Designing an antibody Fv against an RNA-binding protein from Caballeronia choica

Target, the Caballeronia choica RNA-binding protein (residues unprefixed): MADLWMGNVEPGTTDEEIKEFLIKYGFPPFDAIEHIEGDGSRPAVLLTFAGVGPEALRHLQPRVHDMFWKNHKINVQVMKDRSE

Starting Fv (heavy chain H:, light chain L:, each numbered sequentially): VH: QVQLQESGPGLVKPSETLSLTCTVSGGSVSSSFYDWGWIRQPPGKGLEWIGSIFVSGYITYNPSLKSRVTISVDTSKNQFSLKMNSMTAADTAVYYCARAEFHRDDEEPHGAGEIFDYWGQGTLVTVSS VL: QSALTQPPSVSGAPGQRVAISCTGSSANIEDFNGVHWYQQLPRTAPKLLIYGNNKRPSGVPDRFSGSQSGTSASLVITGLQPEDEADYFCQSRDYILQAQVFGTGTKVTVL

Predicted starting complex, target first:
């Protein structure tokens, strides 16, 4: 089980769009998604992958990190643990 | 320079399990950057991707073969392996191992994807009918 | 679609230009998803020839070029030489199947 943070996602992007985008770049489907409130100007999501560990996500993360997607440069980070 | 070499039996009986090993030299299967793949080619036909493994144990499989295929890594021997159950005559092919690298342009997502940049010489596996 | 479609064969005389098409669908060939090409000389392993639609690895001559438009890609060989007689395969990722897919292959014959 491992968590992925995805920040600076275009407002109004659906869960299905996020899932399809990540699958396109070789991620497995995420098992859970949580929308992160923040100050509302930079929507983010926390994605949980039940079938993979953090090392697999660190392998995949550079495929999408700092990519322009839906007119935003997305920020993708592998979480060390849930308290982070 | 990275080199890959397939090893295993050249003949398998119908319904039995194929077991192949790829030995990597000049590089490491423990790389955080590369995947390690199996691709096959029936005689006179095209290429079919079987699956790829990252050293953490994360595997992607061709969905048409997934039920019969297991891929594994042995970091102590710098090897990765393929097992394919329930072999039939249709599985007769040259089996290649290959290193996979993900290519992506900088901040623009053009041309992205996995490429197989180094291949073994291939090993013919014949399934007797 | 589980495979990319290529013509079975093309031919040309030495010095001529040949083009090989690779036809897919929006699930596997589209503006951001790369098409890669491999050359397979007789009785040898495939060798990466073109990646990311149009990029050449070190050591590949500039008479090989690639392009992508819509759901199709193309490999062009100019100044055709006898050593170019080989099978050529395109490859991309199909994101619906979540699989690497290869083209059906094209035999290039040098006349």

All structures and outcomes here are computed predictions, not experimental measurements.

1. In the starting design, the first template, H:D35 hydrogen-bonds to and rests against H59 and forms a salt bridge with R63. H:S56 grazes E55 and A56, and H:H110 has no stable contact. Would H:D35E+H:S56V+H:H110G help or hurt the predicted interaction? Result: Help, and this variant becomes the template. H:E35 keeps the aspartate's contacts, H:V56 packs against E55 and A56, and H:G110 brushes Y25. L:F32 gains F21, K24 and Y25, while H:E107 loses K73 and its packing against F68. The added nonpolar contact may explain the gain, but no substitution can be credited alone.

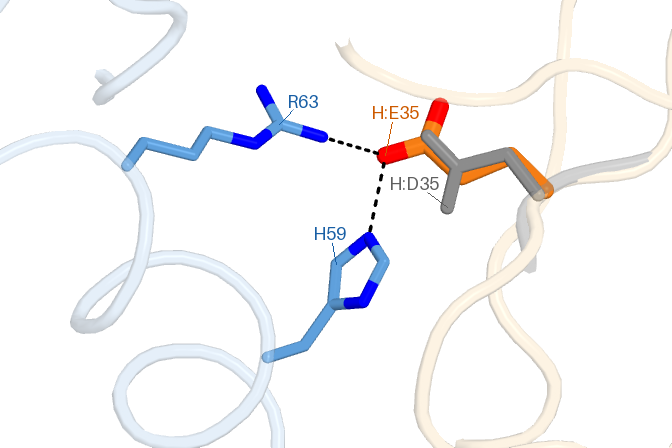
H:D35E beside H59 and R63, with the old side chain gray, the new one orange and target residues blue. Dashes in these pictures mark polar contacts in a single prediction; the text goes by what most predictions agree on, which may be fewer bonds.

2. H:S31 makes no lasting contact with the target. What does H:S31D do to the modelled strength of the complex? Result: Weakens it. The aspartate finds no partner either, and L:F32 loses F21. The local contacts do not explain the decline.

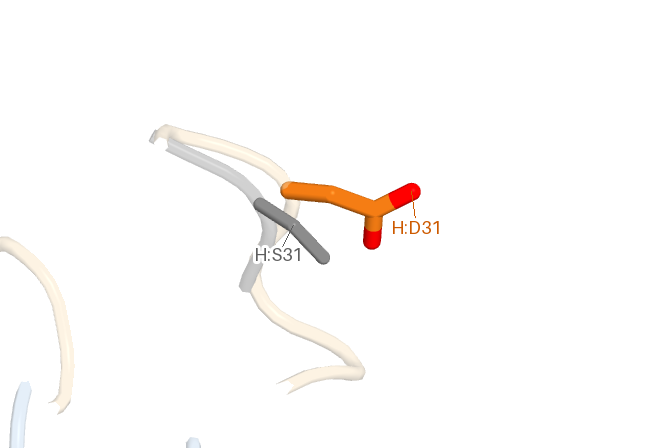
H:S31D, with no target residue near enough to draw.

3. H:Y58 hydrogen-bonds to the G26 backbone and lies against P28, V52, A56 and L60. H:E108 skims M67 and F68, and H:E114 forms a salt bridge with R63. True or false: H:Y58G+H:E108D+H:E114R changes predicted binding very little. Result: False; it deteriorates sharply, and the Fv cannot be placed reliably. Removing the ring and putting a positive charge near R63 are both plausible causes.

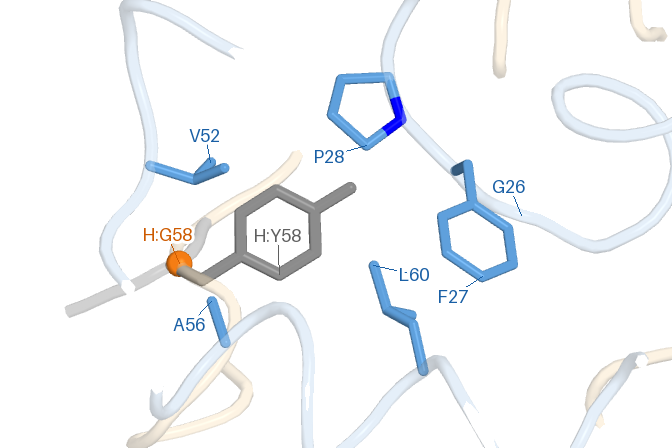
H:Y58G, overlaid on the template's pose, with G26, F27, P28, V52, A56 and L60.

4. H:V56 sits against the helical residues E55 and A56. Would H:V56T help or hurt the predicted interaction? Result: Neither, really, and the template keeps valine. Threonine holds E55 but not A56, and a backbone hydrogen bond appears between H:F33 and H59. Its similar branched shape probably makes it an adequate stand-in.

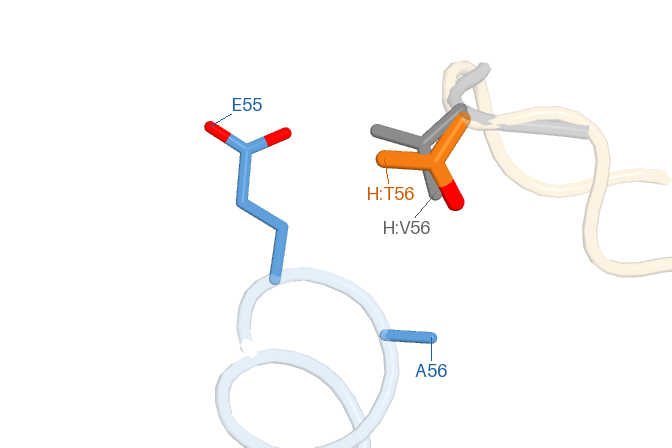
H:V56T beside E55 and A56.

5. H:Y58, in CDR-H2, bonds to the G26 backbone and covers P28, V52, A56 and L60. What does H:Y58F do to the computed strength of the complex? Result: Nothing notable, so tyrosine stays. Phenylalanine retains only P28 and L60, and L:F32 loses F21 and Y25. The hydroxyl's hydrogen bond appears dispensable while a ring still occupies this nonpolar patch.

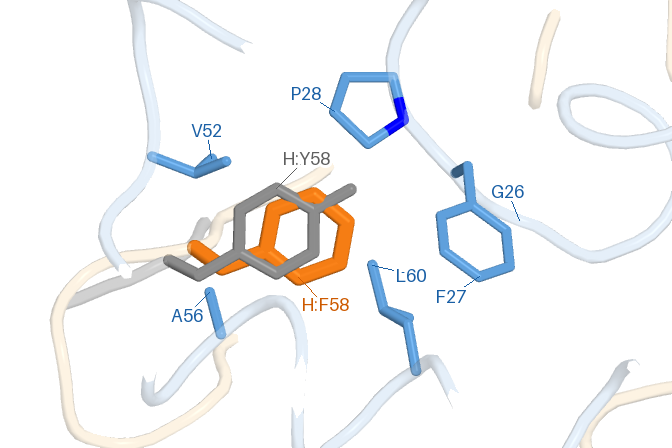
H:Y58F among G26, F27, P28, V52, A56 and L60.

6. H:E35 engages H59 and, like H:E114, pairs with R63, while H:Y58 covers the patch around P28 and L60. True or false: H:E35L+H:Y58D+H:E114Q leaves predicted binding nearly unchanged. Result: False; it falls steeply, and no dependable binding geometry emerges. The variant removes the acids facing R63 and puts a charge on a nonpolar surface, either of which could be responsible.

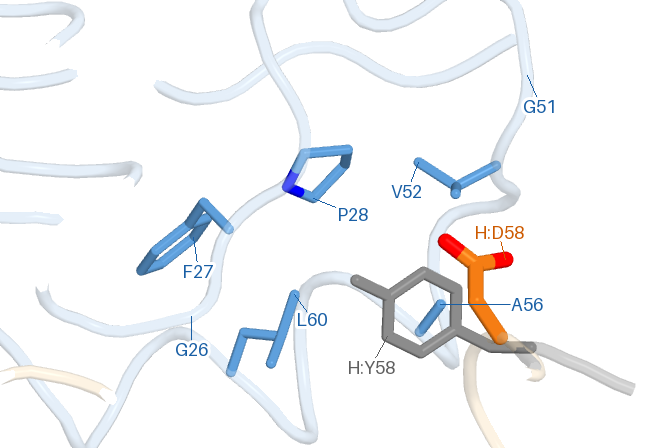
H:Y58D, overlaid on the template's pose, near G26, P28, V52, A56 and L60.

7. H:E35 contacts H59 and R63, H:F54 leans on A56 and H59, and H:V56 meets E55 and A56. Would H:E35D+H:F54W+H:V56S help or hurt the modelled interaction? Result: Hurt. H:D35 keeps only its hydrogen bond to H59, and H:S56 just grazes E55. H:W54 packs against E55 and H59 and bonds to the latter, while H:S32 loses its own bond to H59. Undoing two earlier substitutions may be the cost, though the larger ring could also disturb its neighbours.

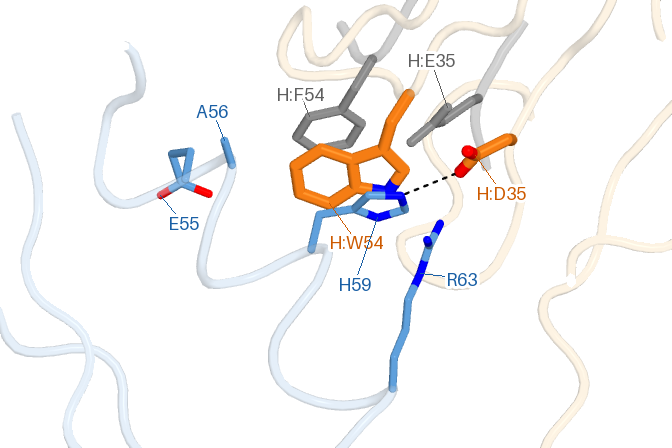
H:F54W and H:E35D with E55, A56, H59 and R63.

8. L:E30 lies against K24 in a salt bridge, L:Y95 touches I23 and K24, and L:G34 has no stable contact. What does L:E30G+L:G34A+L:Y95K do to the predicted strength of the complex? Result: Weakens it. Neither L:G30 nor L:A34 engages the target, L:K95 contacts K24 but not I23, and H:P109 loses M67. Trading attraction to K24 for a nearby like charge is a likely cause.

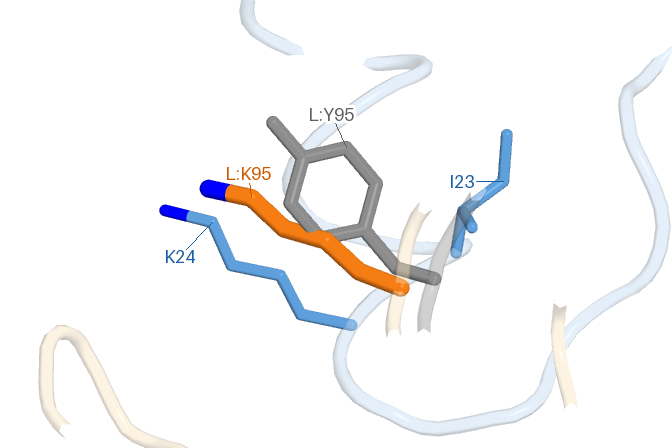
L:Y95K beside I23 and K24.

9. H:F54 rests on A56 and H59, H:Y58 on the P28 patch, and L:Y95 on I23 and K24. True or false: compared with the template, H:F54D+H:Y58F+L:Y95G changes computed binding very little. Result: False; it deteriorates greatly, leaving the Fv's position uncertain. Since H:Y58F alone is tolerated, suspicion falls on losing the ring of H:F54, L:Y95 or both.

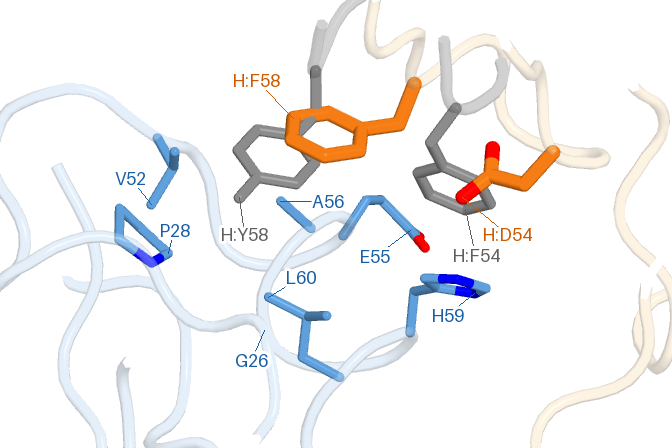
H:Y58F and H:F54D with G26, P28, V52, E55, A56, H59 and L60.

10. H:S32 has a backbone hydrogen bond to H59, H:G110 brushes Y25, and L:Y95 contacts I23 and K24. Would H:S32A+H:G110A+L:Y95W help or hurt the predicted interaction? Result: Hurt. H:A32 preserves the bond, but H:A110 leaves Y25, L:W95 exchanges I23 for E20 while keeping K24, and H:V56 loses A56. Extra bulk at H:110 or L:95 may fit poorly, though the effects cannot be separated.

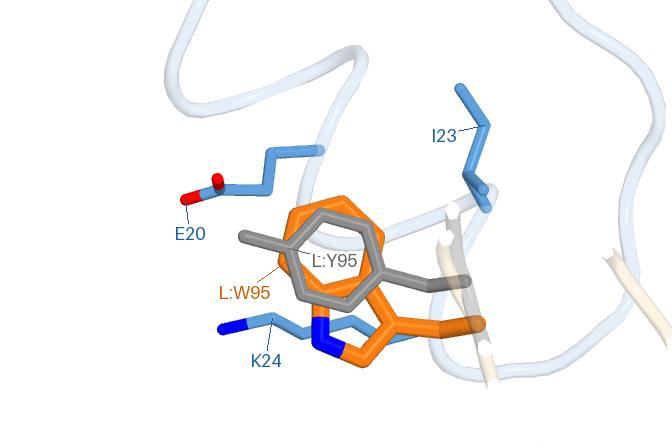
L:Y95W with E20, I23 and K24.

11. H:A112, in CDR-H3, nestles against Y25. What does H:A112Y do to the modelled strength of the complex? Result: Weakens it. The tyrosine makes no lasting contact, and L:F32 loses F21 and Y25. The space beside Y25 probably suits a methyl group better than a ring.

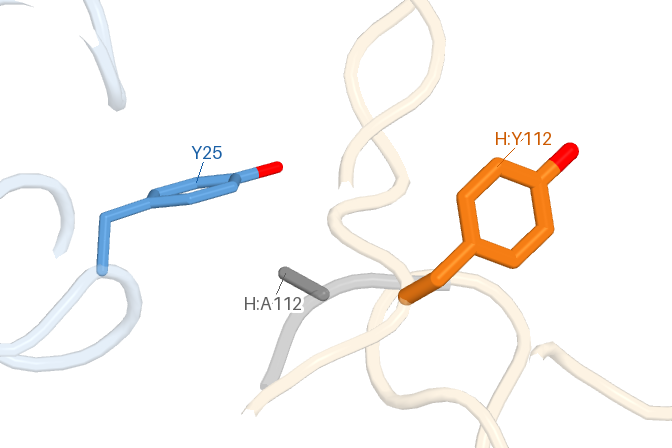
H:A112Y beside Y25.

12. L:Y95, in CDR-L3, lies across I23 and K24. True or false: L:Y95E makes little difference to predicted binding. Result: False; it becomes far weaker. Glutamate still touches K24 but forms no salt bridge and loses I23, while H:F54 loses A56. This position seems to need tyrosine's broad packing surface more than a charge complementary to lysine.

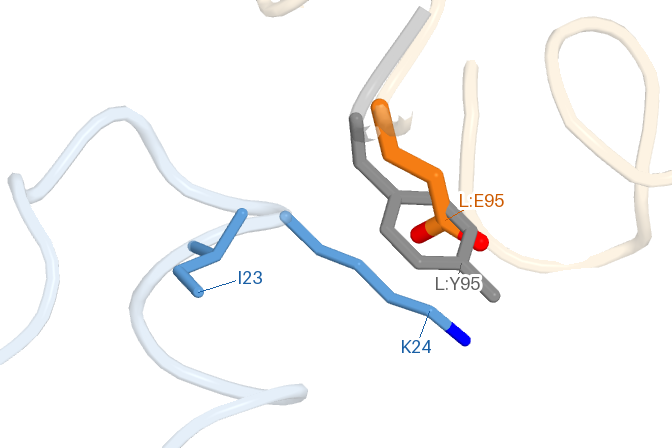
L:Y95E beside I23 and K24.

13. H:S32, in CDR-H1, bonds to H59 through its backbone. Would H:S32Y help or hurt the computed interaction? Result: Hurt. The bond survives and the ring reaches E55, but H:V56 loses A56 and L:F32 loses F21. The new contact may come at the expense of better packing elsewhere.

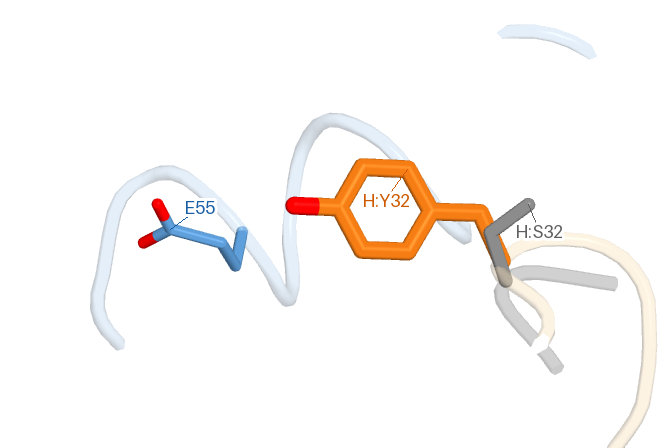
H:S32Y beside E55.

14. L:N33, in CDR-L1, only skims K24. What does L:N33L do to the predicted strength of the complex? Result: Strengthens it, and this variant becomes the template. Leucine packs against K24, H:P109 and L:F32 both reach W69, and L:Y95 hydrogen-bonds to E20, although H:E114 loses its salt bridge with R63. A nonpolar side chain probably suits the hydrocarbon stem of K24 and helps the surrounding loops settle.

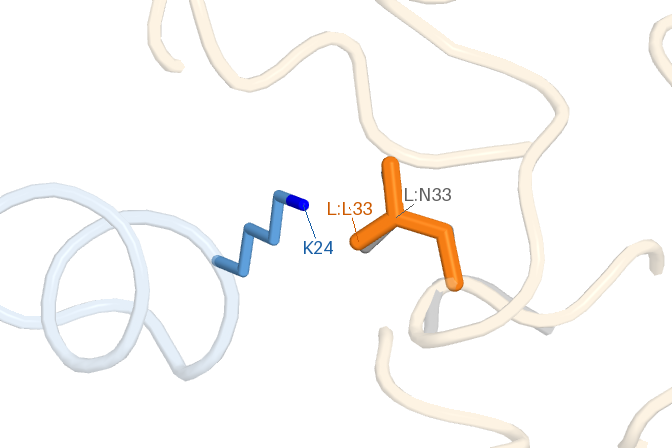
L:N33L beside K24.

15. In CDR-H3, H:F102 contacts Y25 and R63, H:D105 grazes M67, and H:A112 meets Y25. True or false: compared with the new template, H:F102L+H:D105E+H:A112K changes modelled binding very little. Result: False; it drops severely, with no trustworthy placement of the Fv. Lysine may be too large at H:112, as tyrosine appears to be, and losing the H:F102 ring may add to the damage.

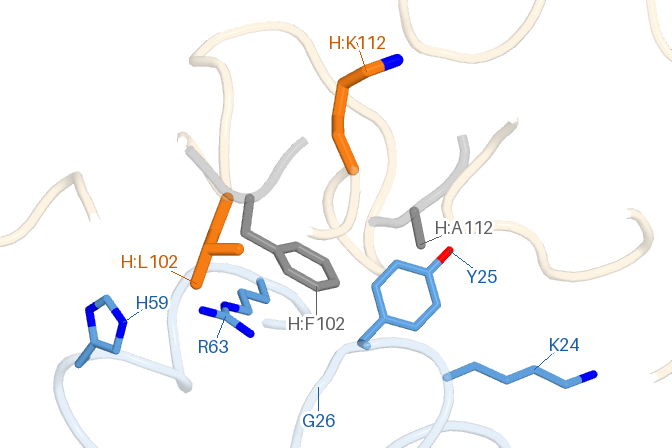
H:F102L and H:A112K, overlaid on the template's pose, with K24, Y25, G26, H59 and R63.

16. L:R93, in CDR-L3, hydrogen-bonds to the backbone of I23 and K24. Would L:R93G help or hurt the predicted interaction? Result: Hurt. Glycine has no stable contact, and CDR-H3 also suffers: H:E107 and H:G110 lose their backbone bonds to F68 and Y25, and H:P109 loses W69. Arginine likely anchors the Fv by reaching exposed carbonyls near the end of a target helix.

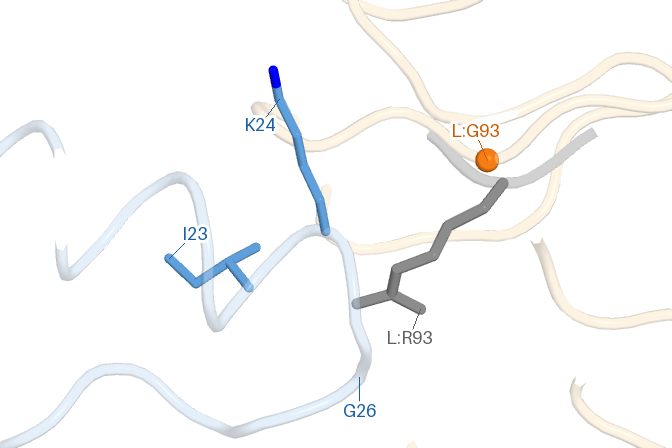
L:R93G with I23, K24 and G26.

The best design is variant 14, which carries H:D35E+H:S56V+H:H110G+L:N33L. It is predicted to bind far better than the starting Fv, and its interface is modelled with confidence.

Final sequence: VH: QVQLQESGPGLVKPSETLSLTCTVSGGSVSSSFYEWGWIRQPPGKGLEWIGSIFVVGYITYNPSLKSRVTISVDTSKNQFSLKMNSMTAADTAVYYCARAEFHRDDEEPGGAGEIFDYWGQGTLVTVSS VL: QSALTQPPSVSGAPGQRVAISCTGSSANIEDFLGVHWYQQLPRTAPKLLIYGNNKRPSGVPDRFSGSQSGTSASLVITGLQPEDEADYFCQSRDYILQAQVFGTGTKVTVL

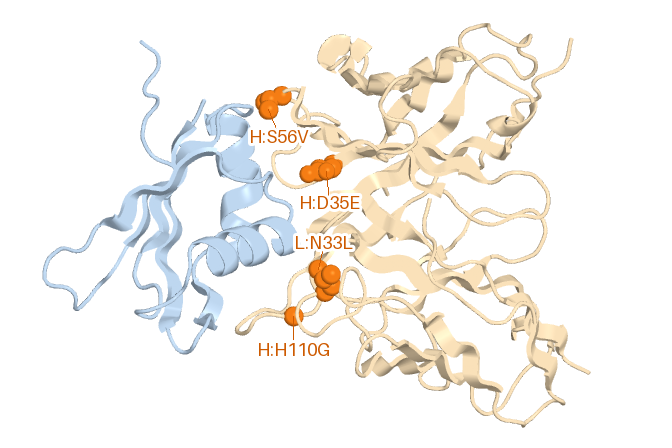
The final complex, with the target pale blue, the Fv pale orange and side chains that differ from the start as orange spheres.

For this target, the predictions favor an aromatic ring, tyrosine or phenylalanine, at H:58 over P28 and L60. Along the helical stretch from E55 to R63, they favor phenylalanine at H:54 and glutamate at H:35, both judged only in combined substitutions, and a small branched residue at H:56. Around I23 and K24, single substitutions support leucine at L:33, arginine at L:93 and tyrosine at L:95, with less direct support for an acid at L:30. Beside Y25, they favor a small residue at H:112 and, more tentatively, glycine at H:110 and phenylalanine at H:102. They disfavor bulk at H:32 or H:112, aspartate at H:31, charge at L:95, and combinations that strip away interface rings or place positive charges near K24 or R63.